User: An arginine on one of the target's strands lies under my 85-residue helical minibinder. The target is a type IV pilin Tt1218-like domain-containing protein from Chromatiaceae.

Target: MTGYRVTGFSMLETMVAAMVFAFGAIGATGMQILATEANHEAMYRTRAVYLATDLIERLRDNPEGLETYDSSADNLWRIVGSHSISKEPEPDCVSTSCTPQQLATHDLWAWEQVLDGKDVYREGVSATGGLPSPTGCIRYLGDGQVELAIAWFGRRSMSNAILATSCTVADRYGNQDEYRRVLYLRTYLSQ

Starting binder: GLSAEEVIDLVIERVEGMDNPNEIDALLLELAKKHPEHRRLLDEMSSILMDYVYGPGQADTEEEAVENIKAGFREYREEFRRRNQ

Computed backbone of the complex, before any changes:
């Protein structure tokens, strides 16, 4: 009478199970890395939406200054971001009354500060940490129509259509803007 | 200097030979620097371009985007002519 013993089939089943588990663990790790990158991309895009909303509310509160937000001589866009405005404009519009044009000038600096992730005084503060290498672009088309684009640095190169001269700064997003992410919107500001 | 209609005509003529949105974008910027008195119309043409690249009219390919931009510029010219007849 031969005793029952654990066969090579039982050991083989255990080894196969270990291999299946190992492949599953490798796959789960790979999915976890991709999900983390997707979450960071979504987080930055959500921040861009909040930053766009912040500017739109500033514009809505200053309808008489709308043309001043688009006061660029050198571009199709008024471009700010990544410390392009070196100093807070005077007056600060907190302790001193501002004309609409002065308020618009100060708003551009203040908005750049939040794009860059700095703490600044403002009403309706959102909990945002800014964007990596940000560029903010504003264009006023008249009759209350405003265009806004926000660009930031993404971790992966993109090969899709990327406008090299609109809402960018040379070399900020790679030699061909291959790392640039863009949020674009157009809105109407009634009254 | 060029008249507004002459600038629009120049854009449409120049973009016919172009096959990507970057070339068109660069042309609009070049003309805005050379003709600052026409900044508003060049901004409006740039807005048409932005709609087809990033906006709700975004095309699936660069080739489709370019063709939509060209058609949009021709429509812009016809609307400009209607307003100024």
């Amino acid at each position: 009478m031969t005793g029952y013993r654990v066969t090579g089939f039982s050991m083989l089943e255990t080894m196969v199970a270990a291999m299946v588990f190992a492949f599953g663990a490798i796959g789960a790790t790979g999915m976890q890395i991709l999900a983390t990158e997707a979450n960071h991309e979504a987080m930055y895009r959500t921040r861009a939406v909040y930053l766009a909303t912040d500017l739109i509310e500033r514009l809505r509160d200053n309808p008489e200054g709308l043309e001043t937000y688009d006061s660029s001589a050198d571009n199709l866009w008024r471009i700010v971001g990544s410390h392009s405005i070196s100093k807070e404009p005077e007056p600060d519009c907190v302790s001193t009354s501002c004309t609409p044009q002065q308020l618009a000038t100060h708003d551009l600096w203040a908005w750049e500060q939040v794009l860059d992730g700095k703490d600044v005084y403002r009403e309706g503060v959102s909990a945002t940490g800014g964007l990596p290498s940000p560029t903010g672009c504003i264009r006023y088309l008249g009759d209350g129509q405003v265009e806004l684009a926000i660009a930031w640095f993404g971790r992966r190169s993109m090969s899709n259509a990327i406008l090299a001269t609109s809402c960018t700064v040379a070399d900020r997003y790679g030699n061909q803007d291959e790392y640039r992410r863009v949020l674009y919107l157009r809105t109407y500001l009634s009254q | 200097g060029l008249s507004a209609e002459e600038v629009i005509d120049l854009v449409i003529e120049r973009v016919e030979g172009m096959d990507n949105p970057n070339e068109i974008d660069a042309l609009l910027l070049e003309l805005a620097k050379k003709h600052p008195e026409h900044r508003r119309l060049l901004d409006e043409m740039s807005s048409i371009l932005m709609d087809y690249v990033y906006g709700p009219g975004q095309a699936d390919t660069e080739e489709e985007a370019v063709e939509n931009i060209k058609a949009g510029f021709r429509e812009y010219r016809e609307e400009f002519r209607r307003r100024n007849q």

How do they meet?

Advisor: Every structure and binding outcome here comes from prediction, not measurement. The binder's third helix crosses the target strands carrying that arginine, Arg139, while its second helix meets the target loops around Leu76 and Ala164.

User: The first step changes binder serine 47 to asparagine. In the third helix, Ser47 hydrogen-bonds to target Glu147. What happens?

Advisor: This is predicted to diminish binding greatly, so the starting design stays. No reliable bound arrangement emerges; perhaps the longer amide cannot fit where the hydroxyl does.

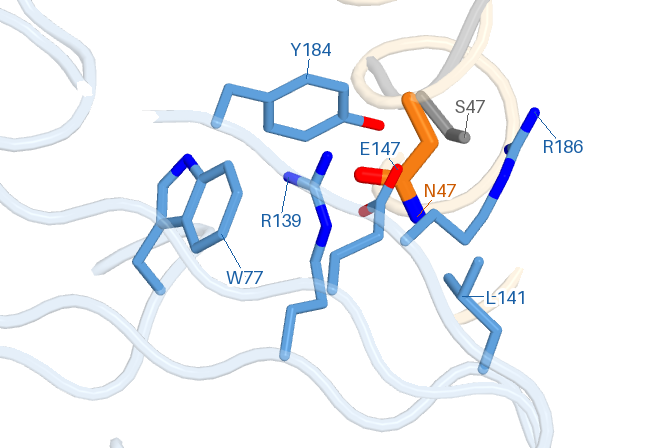
Serine 47 to asparagine, overlaid on the earlier pose, with the old side chain gray, the new one orange and target residues, including Arg139 and Glu147, blue. The close-ups each come from a single predicted structure, whose polar contacts are dashed; only those that persist from model to model count as bonds in the text.

User: What about aspartate 43 to serine? One turn away, it rests against target Arg139, close to target Asp70.

Advisor: A large boost in binding is predicted, making this the best design so far. Ser43 still contacts Arg139, and the likely gain is relief from repulsion between two aspartates. Serine is carried forward.

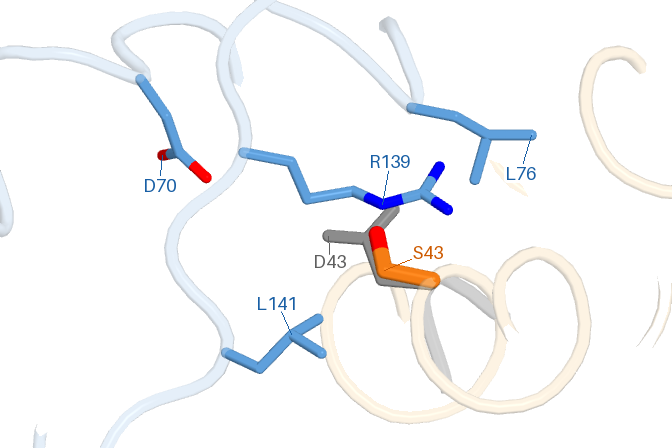
Aspartate 43 to serine, beside target Asp70 and Arg139.

User: And glutamate 62 to phenylalanine, in the fourth helix, where it leans on target Ile162?

Advisor: That is predicted to diminish binding, so Glu62 stays. The ring only grazes target Asn160, Ala161 and Ile162. Nearby packing shifts, and binder Asp25 loses a hydrogen bond to target Ser166, suggesting that the bulky ring disturbs this loop.

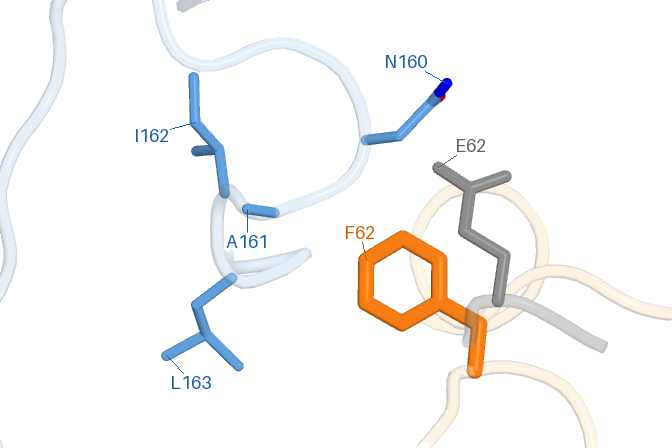
Glutamate 62 to phenylalanine, near target Asn160, Ala161 and Ile162.

User: In the third helix, Met50 lies against target Trp77 and Tyr184. How does methionine 50 to valine fare?

Advisor: Predicted binding diminishes, and the change is dropped. Valine keeps Tyr184 but misses Trp77, while binder Tyr54 loses target Val182. Methionine's length probably lets it span both aromatic rings.

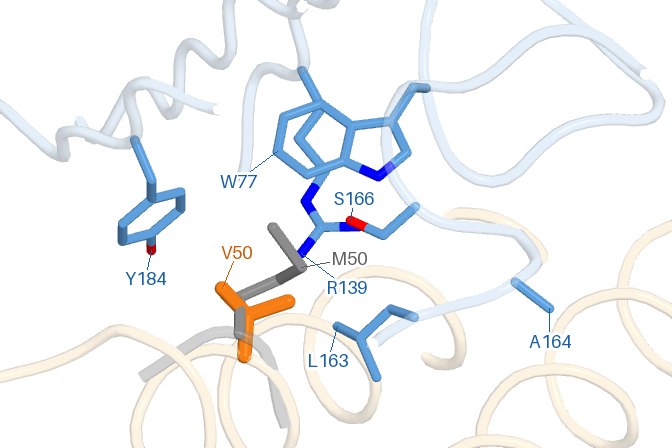
Methionine 50 to valine, with target Trp77 and Tyr184.

User: Take asparagine 22 to aspartate, in the second helix. Asn22 touches target Leu163 and Thr165 and hydrogen-bonds to the backbone of Ala164.

Advisor: Binding is predicted to diminish sharply, so Asn22 remains. The variant has no dependable placement on the target. An amide can donate a hydrogen bond to a backbone carbonyl and a carboxylate cannot, which may explain the loss.

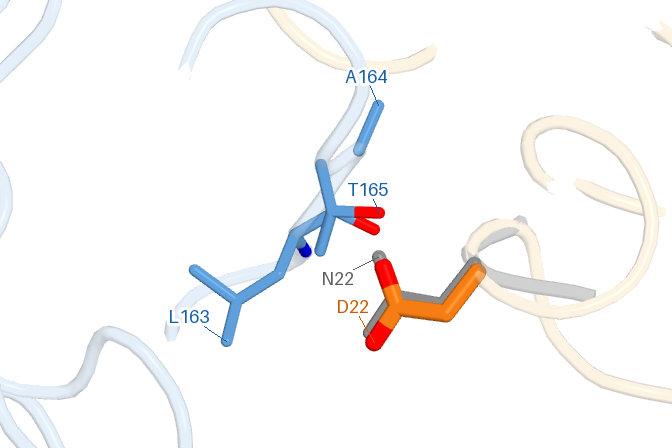
Asparagine 22 to aspartate, overlaid on the earlier pose beside target Leu163, Ala164 and Thr165.

User: What of arginine 39 to asparagine? From the third helix, Arg39 forms a salt bridge with target Asp70, hydrogen-bonds to the backbone at Ser72 and Asn75, and lies along that loop.

Advisor: The prediction is greatly diminished binding, and arginine is kept. Asparagine merely brushes target Ala73 and Asn75, and several second-helix contacts disappear too. It seems to lack both the reach and the charge this loop calls for.

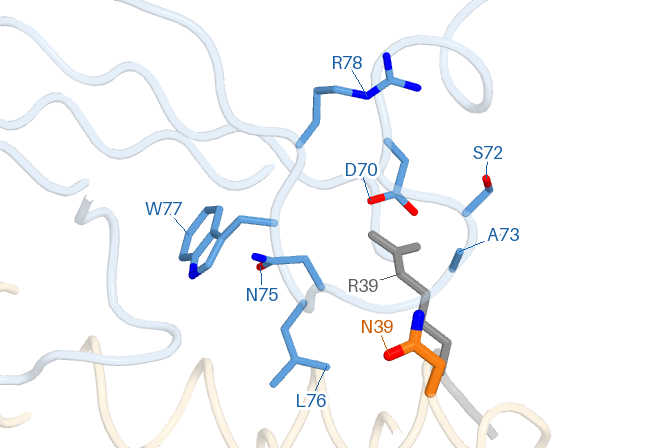
Arginine 39 to asparagine, with target Asp70, Ser72, Ala73 and Asn75.

User: Suppose we change proline 21 to glutamate, where the second helix meets target Ile162.

Advisor: That is predicted to diminish binding severely, so proline stays. Glutamate hardly reaches target Leu163, and binder Val53 also loses Ile162. A compact, nonpolar ring probably suits this greasy patch better than a flexible, charged chain.

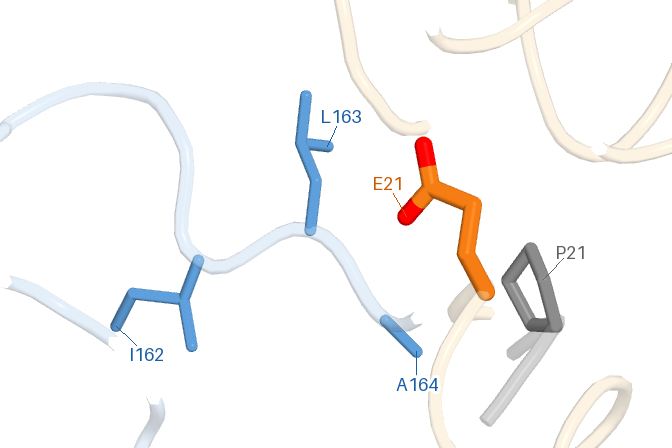
Proline 21 to glutamate, near target Ile162 and Leu163.

User: And aspartate 25 to glycine, in the same helix? Asp25 sits against target Ala164 and Ser166, hydrogen-bonding to the Thr165 and Ser166 backbone and the Ser166 side chain.

Advisor: Modelled binding diminishes steeply, and Asp25 is retained. No trustworthy complex is predicted, plausibly because glycine has no side chain to accept those hydrogen bonds.

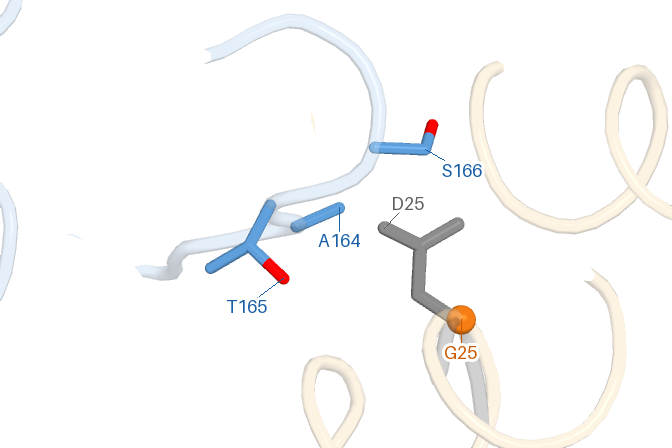
Aspartate 25 to glycine, overlaid on the earlier pose with target Ala164, Thr165 and Ser166.

User: Ser46, in the third helix, hydrogen-bonds to target Arg139. What does serine 46 to alanine do?

Advisor: It is predicted to diminish binding and is set aside. Alanine makes only glancing contact with target Leu76 and Arg139, so the missing hydroxyl is the likely cost.

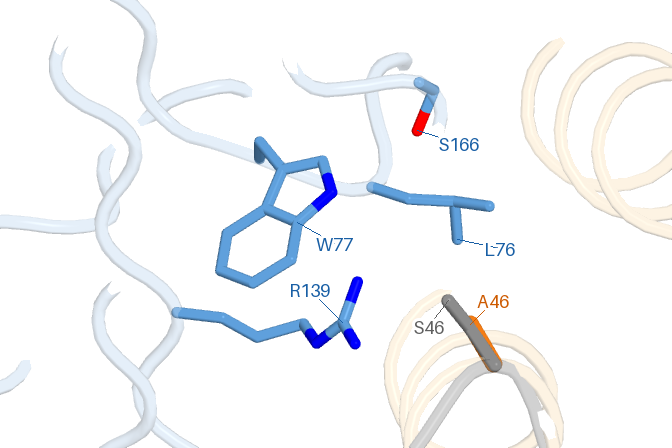
Serine 46 to alanine, beside target Leu76 and Arg139.

User: How about alanine 32 to valine, where the second helix touches target Leu76?

Advisor: This step is predicted to boost binding, so Val32 joins Ser43 in the best design so far. Valine contacts both Asn75 and Leu76 on the target. Leu76 also gains a backbone hydrogen bond from binder Arg39 and contact with binder Ser46. The added bulk apparently seats this loop more snugly.

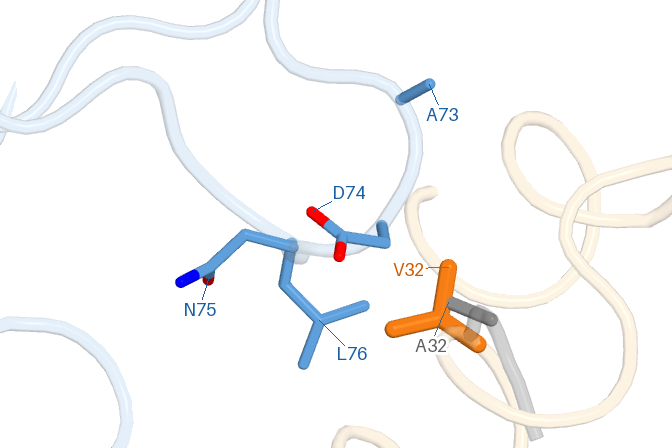
Alanine 32 to valine, against target Asn75 and Leu76.

User: With Val32 present, what does asparagine 22 to aspartate do? Asn22 now rests on target Leu163, shares a backbone-to-backbone hydrogen bond with it, and still bonds to Ala164's backbone.

Advisor: Again, predicted binding diminishes greatly, and asparagine stays. The binder cannot be placed with any certainty, which supports the idea that this position needs a hydrogen-bond donor.

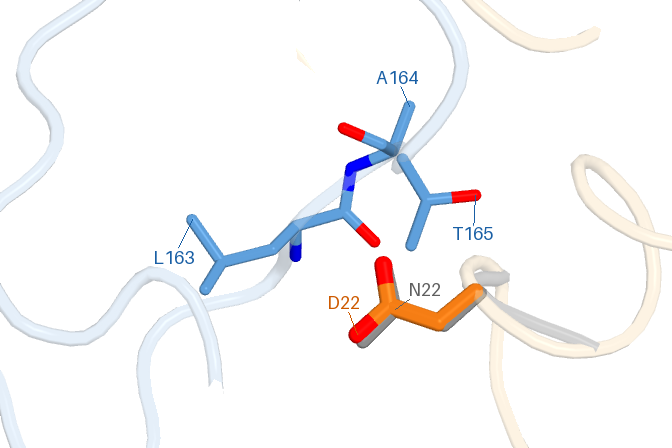
Asparagine 22 to aspartate, overlaid on the Val32 design's pose near target Leu163 and Ala164.

User: Consider proline 36 to leucine, in a binder loop that just skims target Ala73.

Advisor: Binding is expected to diminish heavily, so Pro36 remains. No convincing complex appears, and so faint a contact does not explain why. Proline may shape the turn between the two binding helices.

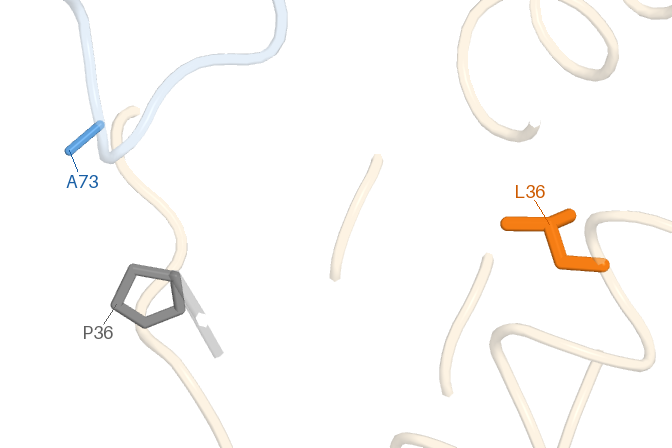
Proline 36 to leucine, overlaid on the earlier pose near target Ala73.

User: And lysine 34 to glutamate? It sits in the second helix without lasting target contact.

Advisor: Predicted binding is essentially unchanged, and lysine stays. Glutamate makes no consistent contact either, which is probably why the charge reversal is tolerated.

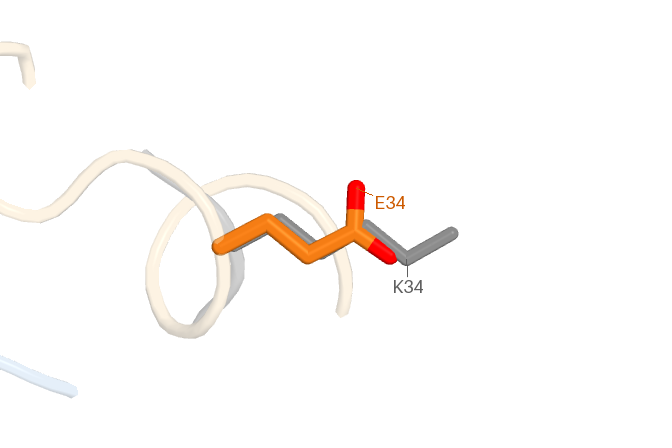
Lysine 34 to glutamate, with no target residue near enough to draw.

User: What about glutamate 62 to leucine, at the fourth helix's contact with target Ile162?

Advisor: Binding is predicted to hold about level, and the change is not adopted. Leucine has no persistent target contact, and binder Pro21 loses Ile162 as well. Glutamate's contact therefore looks dispensable, and phenylalanine's cost more likely comes from its ring.

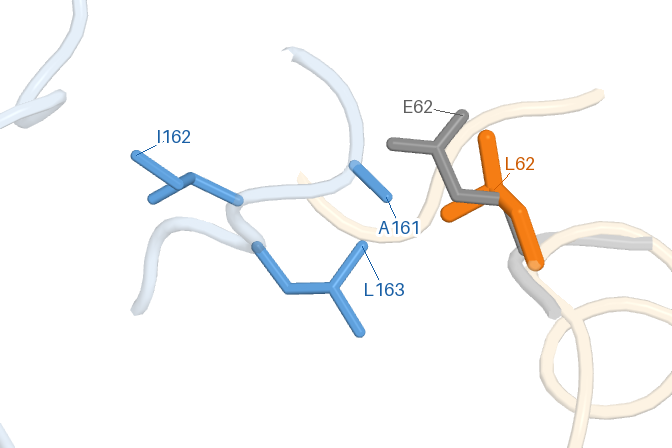
Glutamate 62 to leucine, near target Ala161, Ile162 and Leu163.

User: How does aspartate 25 to methionine fare? In the second helix, Asp25 still lies against target Ala164 and Ser166 and hydrogen-bonds to Thr165 and Ser166.

Advisor: The change is predicted to diminish binding greatly, so Asp25 stays. No credible bound position emerges. Methionine has the bulk that glycine lacks, yet neither can replace the carboxylate's hydrogen bonds, which are probably what matters here.

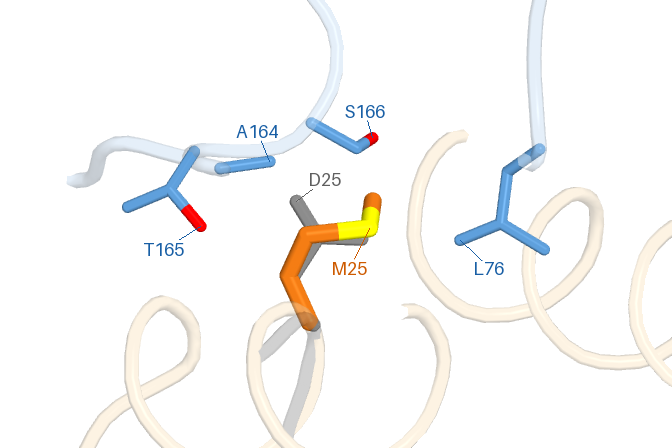
Aspartate 25 to methionine, overlaid on the earlier pose beside target Ala164, Thr165 and Ser166.

User: Which design is best overall?

Advisor: The one combining aspartate 43 to serine with alanine 32 to valine. Together they are predicted to boost binding greatly over the start, with a confidently modelled interface.

Final binder: GLSAEEVIDLVIERVEGMDNPNEIDALLLELVKKHPEHRRLLSEMSSILMDYVYGPGQADTEEEAVENIKAGFREYREEFRRRNQ

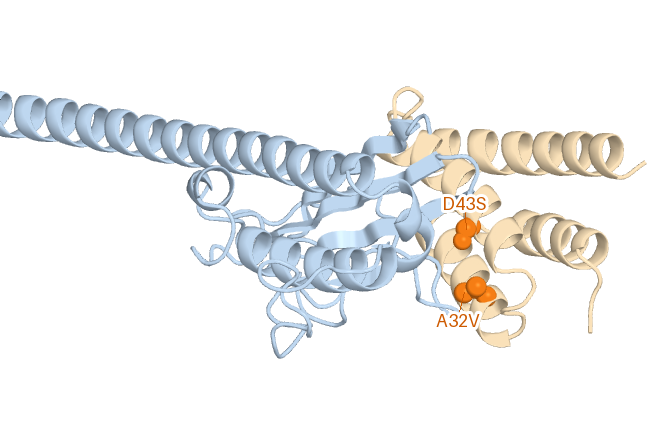
The final complex, with the target pale blue, the binder pale orange, and binder Ser43 and Val32 as orange spheres.

User: What does this target want from a binder?

Advisor: The predictions favor polar side chains that grip the backbone of its loops: binder Asn22 and Asp25 along target Leu163 to Ser166, and a long, positive Arg39 that also pairs with target Asp70. Near target Arg139 and Glu147, they favor small, neutral serines at binder positions 43, 46 and 47.

Nonpolar contacts do best when sized to their partners: binder Pro21 on target Ile162, Val32 on Leu76, and Met50 across Trp77 and Tyr184. Binder Asp51 pairs with target Arg186, and binder Tyr54 meets target Arg180, Val182 and Tyr184, though no step tests either.

The predictions argue against negative charge at binder positions 21, 22 and 43, shorter side chains at 39 and 50, asparagine at 47, phenylalanine at 62, and giving up Asp25, Ser46 or the loop's Pro36.